# Reading the Interface of a Minibinder for Tubulin-Specific Chaperone A

The binder covers a largely helical surface of tubulin-specific chaperone A from Saprolegniaceae, where nonpolar side chains lie among charged and polar ones. All structures and effects described here come from computation, not from experiment.

Target sequence: MPRNAVLRGIKRLMYKKDIAATEADYGVSIREAHQAHREAIAAARQELEVRLQEAANAIDGVMQRLRNAGEEVSTHPDFIAAHDTMNAIRLAGAKRLAEIDDELQASLEELKRSYLAKMQTWA

Starting minibinder, 63 residues: MFTKKDRVKIIYEMPMGGAEGMDEFYEWLGKKANLTKEQVKELREKLAKLSPLQAILEIFKLS

The two are predicted to dock like this:
Amino acid sequence: MPRNAVLRGIKRLMYKKDIAATEADYGVSIREAHQAHREAIAAARQELEVRLQEAANAIDGVMQRLRNAGEEVSTHPDFIAAHDTMNAIRLAGAKRLAEIDDELQASLEELKRSYLAKMQTWA
Amino acid sequence: MFTKKDRVKIIYEMPMGGAEGMDEFYEWLGKKANLTKEQVKELREKLAKLSPLQAILEIFKLS
């Protein structure tokens, strides 16, 4: 066994409690980050569902108003605008979900950096 | 023939459609619009060539 490997083994024995505590804290932090992410995704999806249902109702309302007035629907600016609003909500929702995913990745990278910095104190 | 709930469902689900959920949607639509399986197949093929907006309007011609 190389001399450097023996020295690392001795350090691990000396700092056993500190290493175990750091690894336990890291594990808890990882689990908490994933839980916060699941909750944020669920909340964002619920809000998006509500907004999409409202937008679909608005499209139906415009369409029925135009049909009742005997107006052409497919090219009417009000109908196109209502449809564009629903599409904008879909795109904004997708962007929001991607941002929540990015926030998790940033949190995990920071947790890993903090963990490695603590482990380095016993190298 | 289409209630408000039906119309909102059509508007909501057409832009969301992938192959996965669309079999159930078209089965439901066929029952609502009293279409044979062949008529549903022809409709589905027609709508696949249209924009989501045009597809919604085409479905509403059934009522």

Each step mutates the best design so far and is compared with it.

## Helix 1 and the target's D60

Is K4L expected to increase affinity for the target? The binder's K4, in helix 1, only grazes the target's N57 and D60. No, a decrease is expected. The variant cannot be placed reliably on the target. Lysine's positive charge may help near the acidic D60 even without close contact.

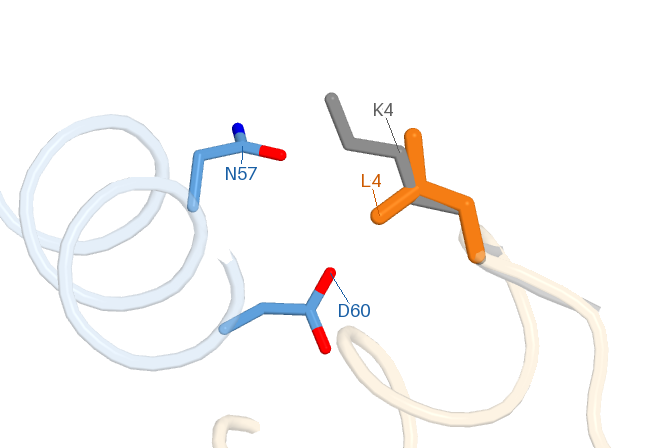
K4L overlaid on the earlier pose near N57 and D60, with the old side chain gray, the new one orange and target residues blue. The close-ups each come from a single predicted structure, whose polar contacts are dashed; the discussion ignores those that don't recur across predictions.

How would you describe the impact of K4E, which reverses the charge of the same lysine? Negative, the prediction says. The binding pose is again uncertain. Glutamate may repel D60, though leucine's result suggests that losing the positive charge is harmful enough.

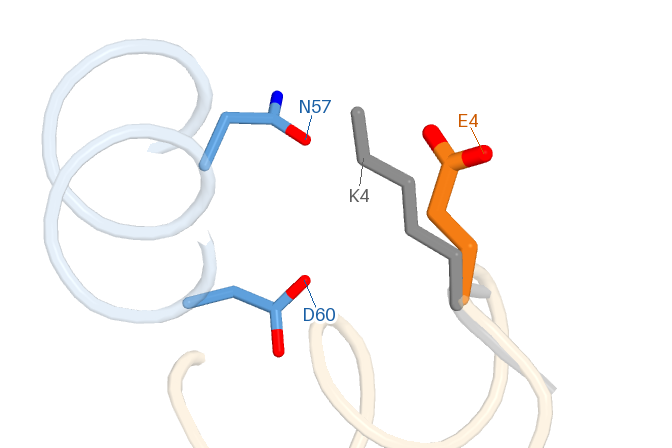
K4E overlaid on the earlier pose, beside target N57 and D60.

Does R7Y reduce predicted affinity? The binder's R7 rests against the target's D60 and Q64 and forms a salt bridge with D60. Yes, it does. No dependable pose emerges, plausibly because tyrosine cannot replace the charge pair.

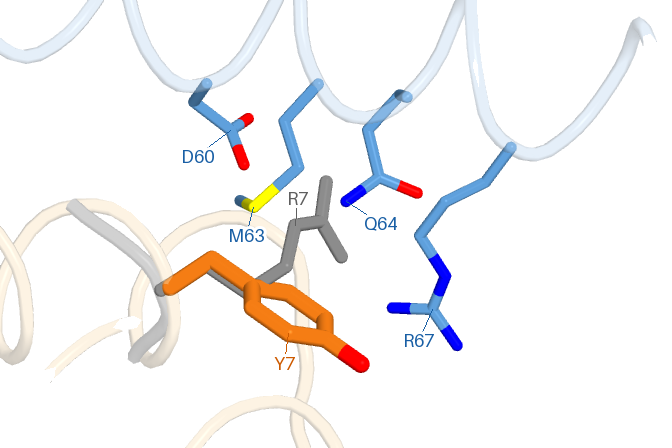
R7Y overlaid on the earlier pose, with target D60, M63, Q64 and R67.

Suppose you are considering V8L, which enlarges a binder valine lying against the target's N57 and D60. Should it bind better or worse? Worse, by prediction. Its placement is unresolved, and leucine may be too long for this spot.

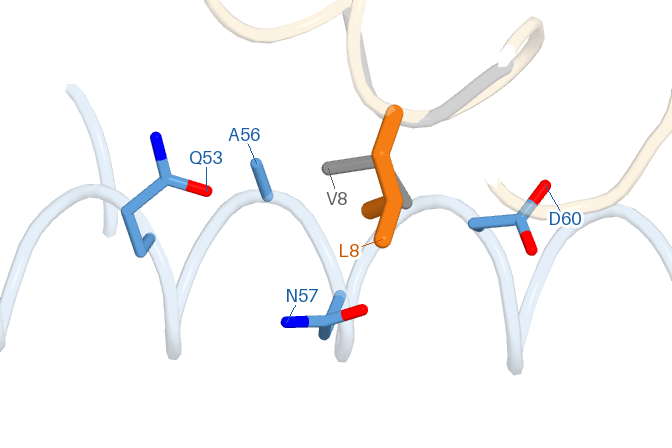
V8L overlaid on the earlier pose, among target Q53, A56, N57 and D60.

Would R7K with V8W be a step backward? These replace the arginine paired with the target's D60 and the valine against N57 and D60. Yes, predicted binding worsens. The complex is not modelled convincingly. Lysine keeps the charge but has less reach, and tryptophan is bulky, so either mutation could be responsible.

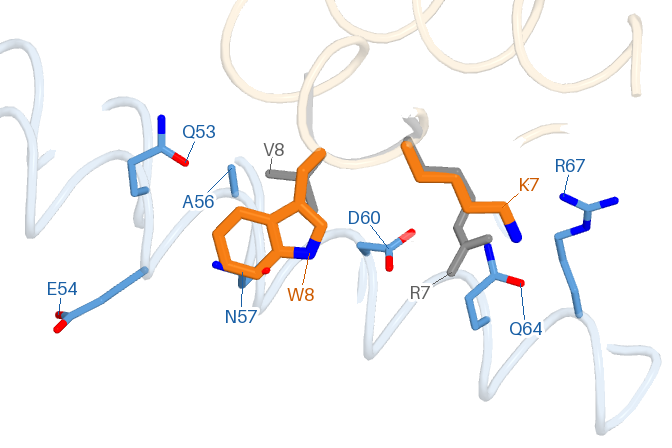
R7K and V8W overlaid on the earlier pose, near target A56, N57, D60 and Q64.

## Helix 4 and the target's F79

Would L53Y disrupt binding? The binder's L53, in helix 4, sits against the target's F79 and H83. No, modelled binding looks undisturbed. Tyrosine meets the same residues, while the binder's L57 loses touch with F79. The ring seems to fit without offering an advantage, so leucine stays.

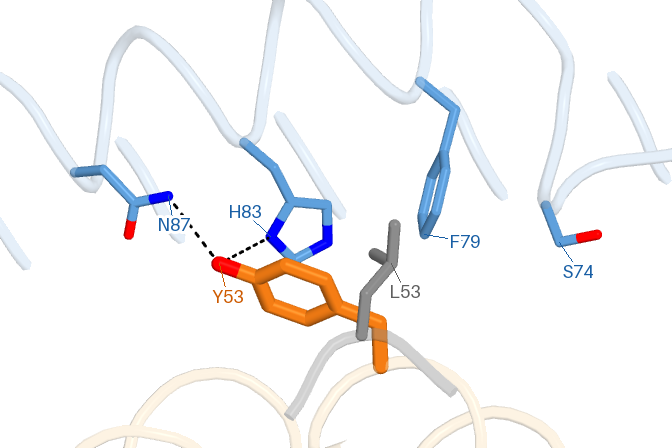
L53Y with target S74, F79, H83 and N87.

Are R7H and L57W together expected to increase affinity? The binder's R7 pairs with the target's D60, and its L57 leans on S74 and F79. No, a decrease is expected. The pose becomes doubtful. Mostly neutral histidine probably forfeits the salt bridge, and tryptophan may crowd the surface, but their effects cannot be separated.

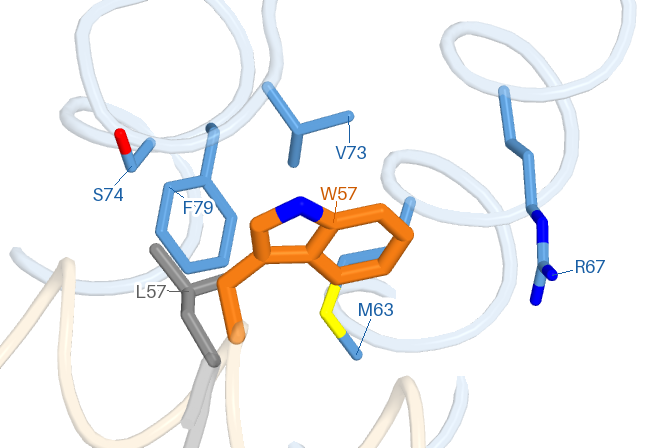
L57W with target M63, R67, V73, S74 and F79.

## Position 7 and the target's D60 and Q64

What is the impact of R7N, which puts a short amide where arginine meets the target's D60 and Q64? Most likely negative, by computation. No trustworthy arrangement appears. Asparagine can form hydrogen bonds, but polarity without charge or reach seems insufficient.

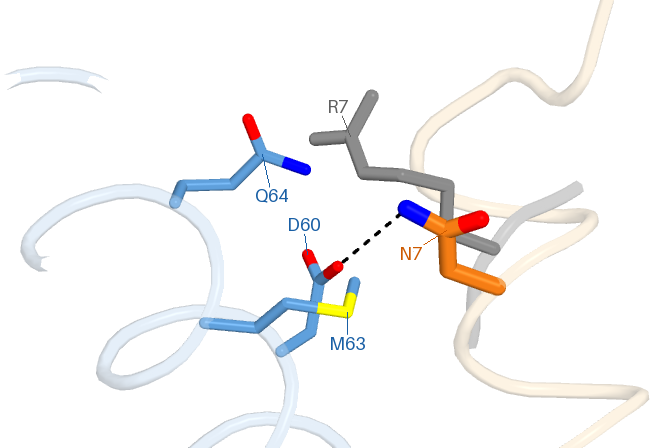
R7N with target D60, M63 and Q64.

Does R7V, a small nonpolar replacement for that salt-bridging arginine, lower predicted affinity? Yes, it does. The binder again has no well-defined position. Every variant tried here gives up arginine's long, charged side chain, which suggests that the pairing with D60 anchors helix 1. The starting design remains the best so far.

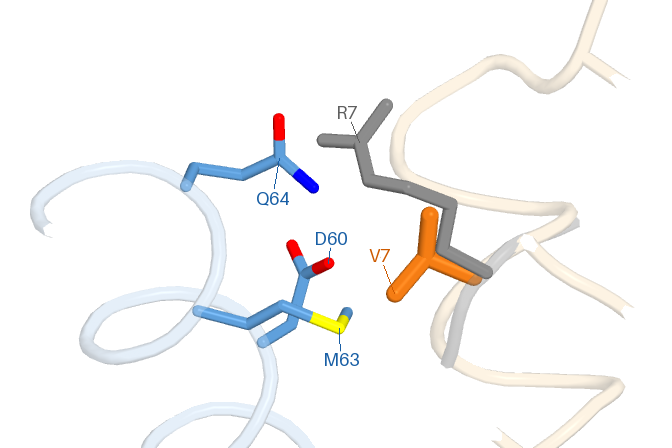
R7V overlaid on the earlier pose, with target D60, M63 and Q64.

## The target's R90 and M63

If you ordered P15G, should you expect better or worse binding? The binder's P15, in helix 1, only brushes the target's R90. Much better, according to the prediction, and G15 is carried forward. Glycine lightly touches M86 and R90, and the binder's M16 gains contact with the target's L52. These modest changes hardly explain so large a gain, though removing proline's rigid ring may let the backbone settle more comfortably.

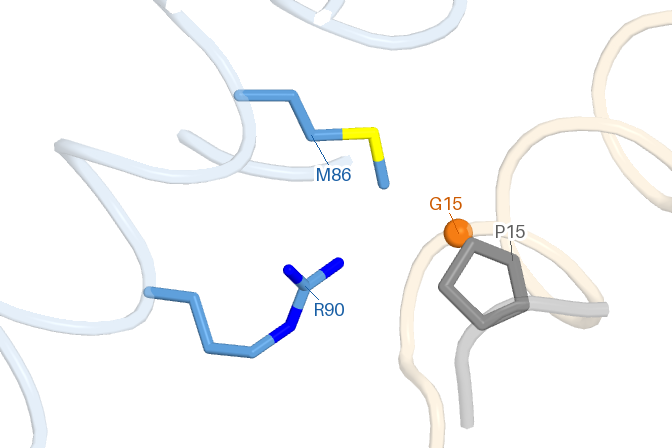
P15G beside target M86 and R90.

Would L57V with F60V be a step backward? In the best design so far, the binder's L57 contacts the target's V73, S74 and F79, and its F60 contacts M63. No, it is a predicted step forward, and both mutations are kept. The valines retain those partners, and the binder's L53 now reaches the target's I80. Smaller side chains may let helix 4 sit closer, but neither mutation can be credited alone.

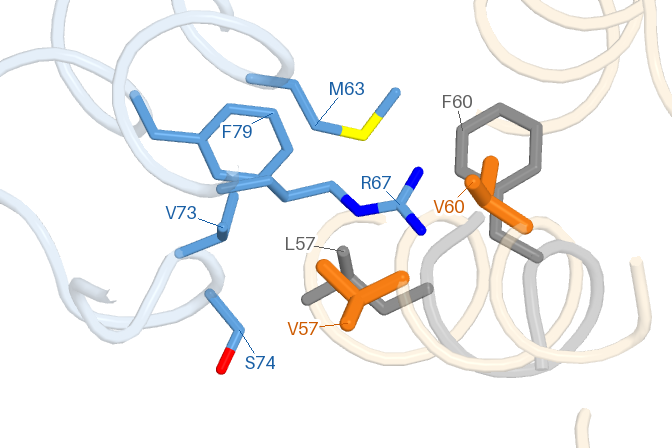
L57V and F60V with target M63, R67, V73, S74 and F79.

Would G15Y disrupt binding? At this stage the binder's G15 makes a backbone hydrogen bond to the target's R90. No, it enhances modelled binding and joins the best design so far. Tyrosine keeps that bond, adds a hydrogen bond to H83, and lies against H83, M86 and R90. Its ring probably covers surface that glycine leaves bare.

Elsewhere, the binder's L53, I56 and V60 gain contact with the target's S74, M63 and R67, respectively. Its V8 lets go of A56, and its V57 of V73.

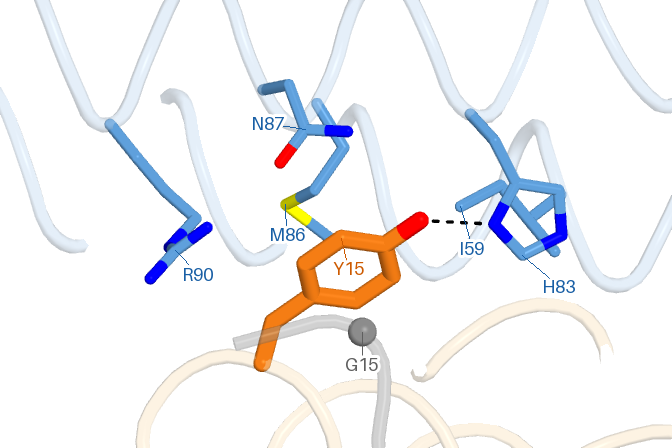
G15Y with target I59, H83, M86, N87 and R90.

## Position 12 and the target's E49

Is Y12N expected to increase affinity? The binder's Y12, in helix 1, now hydrogen-bonds to the target's E49 and lies along E49, L52 and Q53. No, a large decrease is expected. Asparagine only skims Q53 and A56, and the binder's V8 loses its contacts with N57 and D60. The short amide apparently can neither reach E49 nor replace the ring's broad surface.

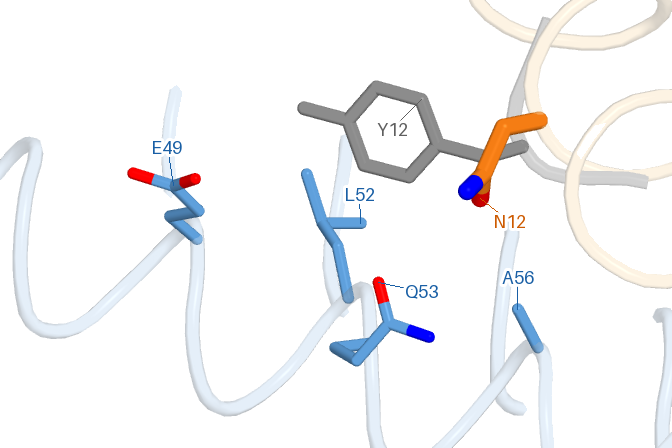
Y12N with target E49, L52, Q53 and A56.

## The target's M63, F79 and H83

How would you describe the impact of V60A, which trims the binder valine resting on the target's M63 and R67? Negligible, the prediction suggests. Alanine makes only faint contact with them, while the binder's V8 regains the target's A56. Bulk at position 60 seems to contribute little, and valine stays.

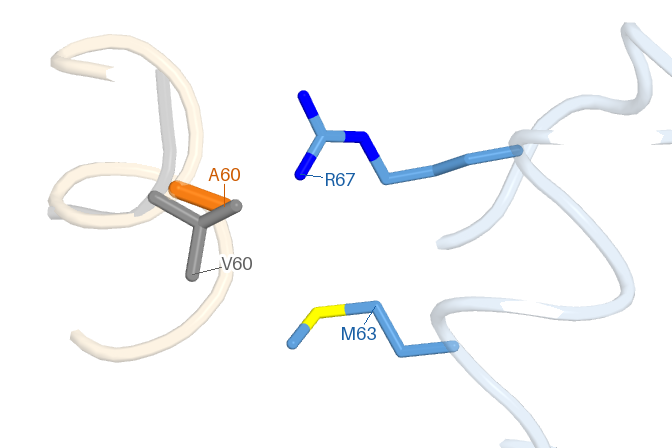
V60A with target M63 and R67.

Does L53Q reduce predicted affinity? The binder's L53 now contacts the target's S74, F79, I80 and H83. No, it leaves it about the same, and leucine is retained. Glutamine keeps F79 and H83 but gives up S74 and I80. Together with the earlier tyrosine, this suggests a tolerant position where the lost contacts matter little.

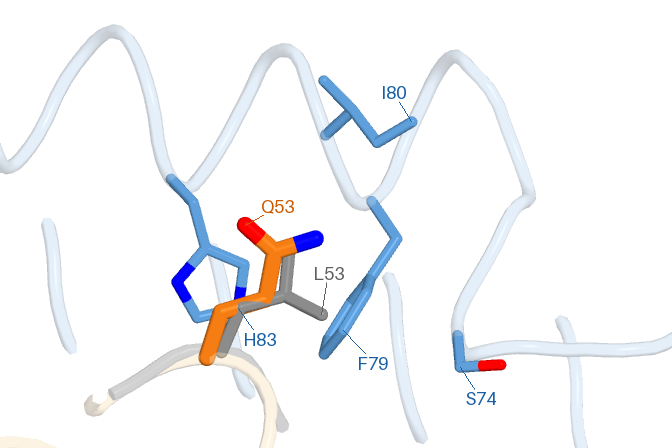
L53Q with target S74, F79, I80 and H83.

You are weighing I56Y, which replaces a helix 4 isoleucine lying against the target's M63. Should it bind better or worse than the best design so far? Far worse, by prediction. Tyrosine touches M63, F79 and H83. The binder's I11 also gains the target's M86, and its Y15 gains N87 and a hydrogen bond to the backbone of H83.

However, the binder's V8, L53 and V60 lose the target's D60, S74 and R67, respectively. The bulky ring may wedge the helices out of position, so added contacts need not mean a better fit.

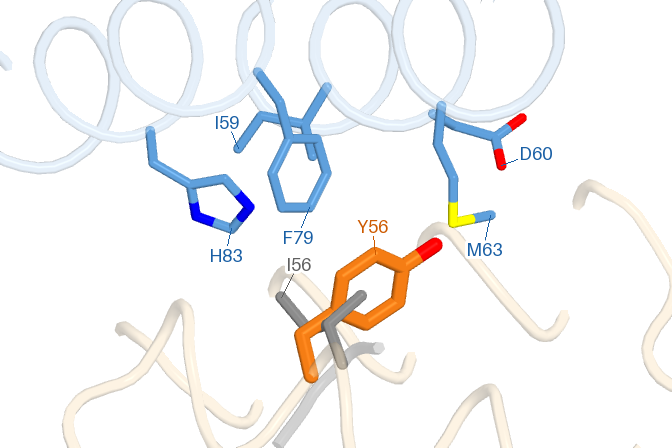
I56Y with target I59, D60, M63, F79 and H83.

Would Y15H be a step backward? The binder's Y15 lies against the target's H83, M86 and R90, with hydrogen bonds to H83 and, through the backbone, to R90. Yes, predicted binding worsens sharply. No reliable pose remains. The shorter, more polar ring may miss the bond to H83 and suit M86 poorly, so merely avoiding proline here seems not to be enough.

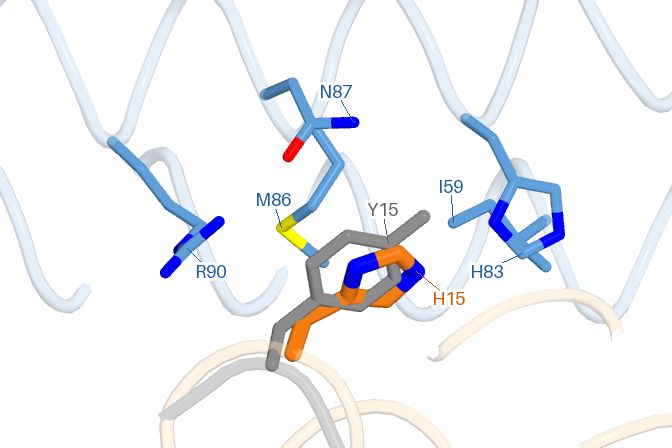
Y15H overlaid on the earlier pose, with target I59, H83, M86, N87 and R90.

## What this surface asks of a binder

The best design overall carries P15Y, reached through glycine, along with L57V and F60V. Its interface is modelled with confidence, and it is predicted to bind far better than the start.

Final sequence: MFTKKDRVKIIYEMYMGGAEGMDEFYEWLGKKANLTKEQVKELREKLAKLSPLQAIVEIVKLS

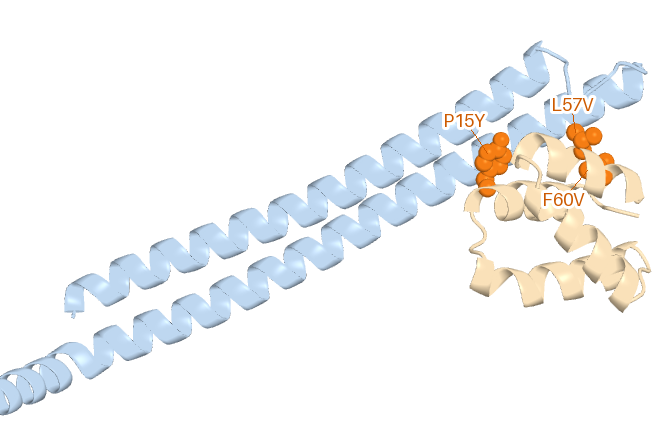
The final complex, with the target pale blue, the binder pale orange and side chains that differ from the start as orange spheres.

In the binder's helix 1, the predictions favor arginine at 7 to pair with the target's D60, lysine at 4 nearby, and a compact valine at 8. They favor tyrosines at 12 and 15, each combining a broad ring with a hydrogen bond, to E49 and H83 respectively. The untested I11 and M16 add packing against the target's A56, I59 and D60, and its L52 and R90.

In helix 4, they favor modest nonpolar side chains: isoleucine at 56 against the target's M63, and valines at 57 and 60, which were introduced together. Position 53 accepts leucine, tyrosine or glutamine, and 60 also accepts alanine.

The predictions argue against removing the positive charge at 4 or 7, enlarging 8 or 56, shortening 12 to asparagine, and placing proline or histidine at 15.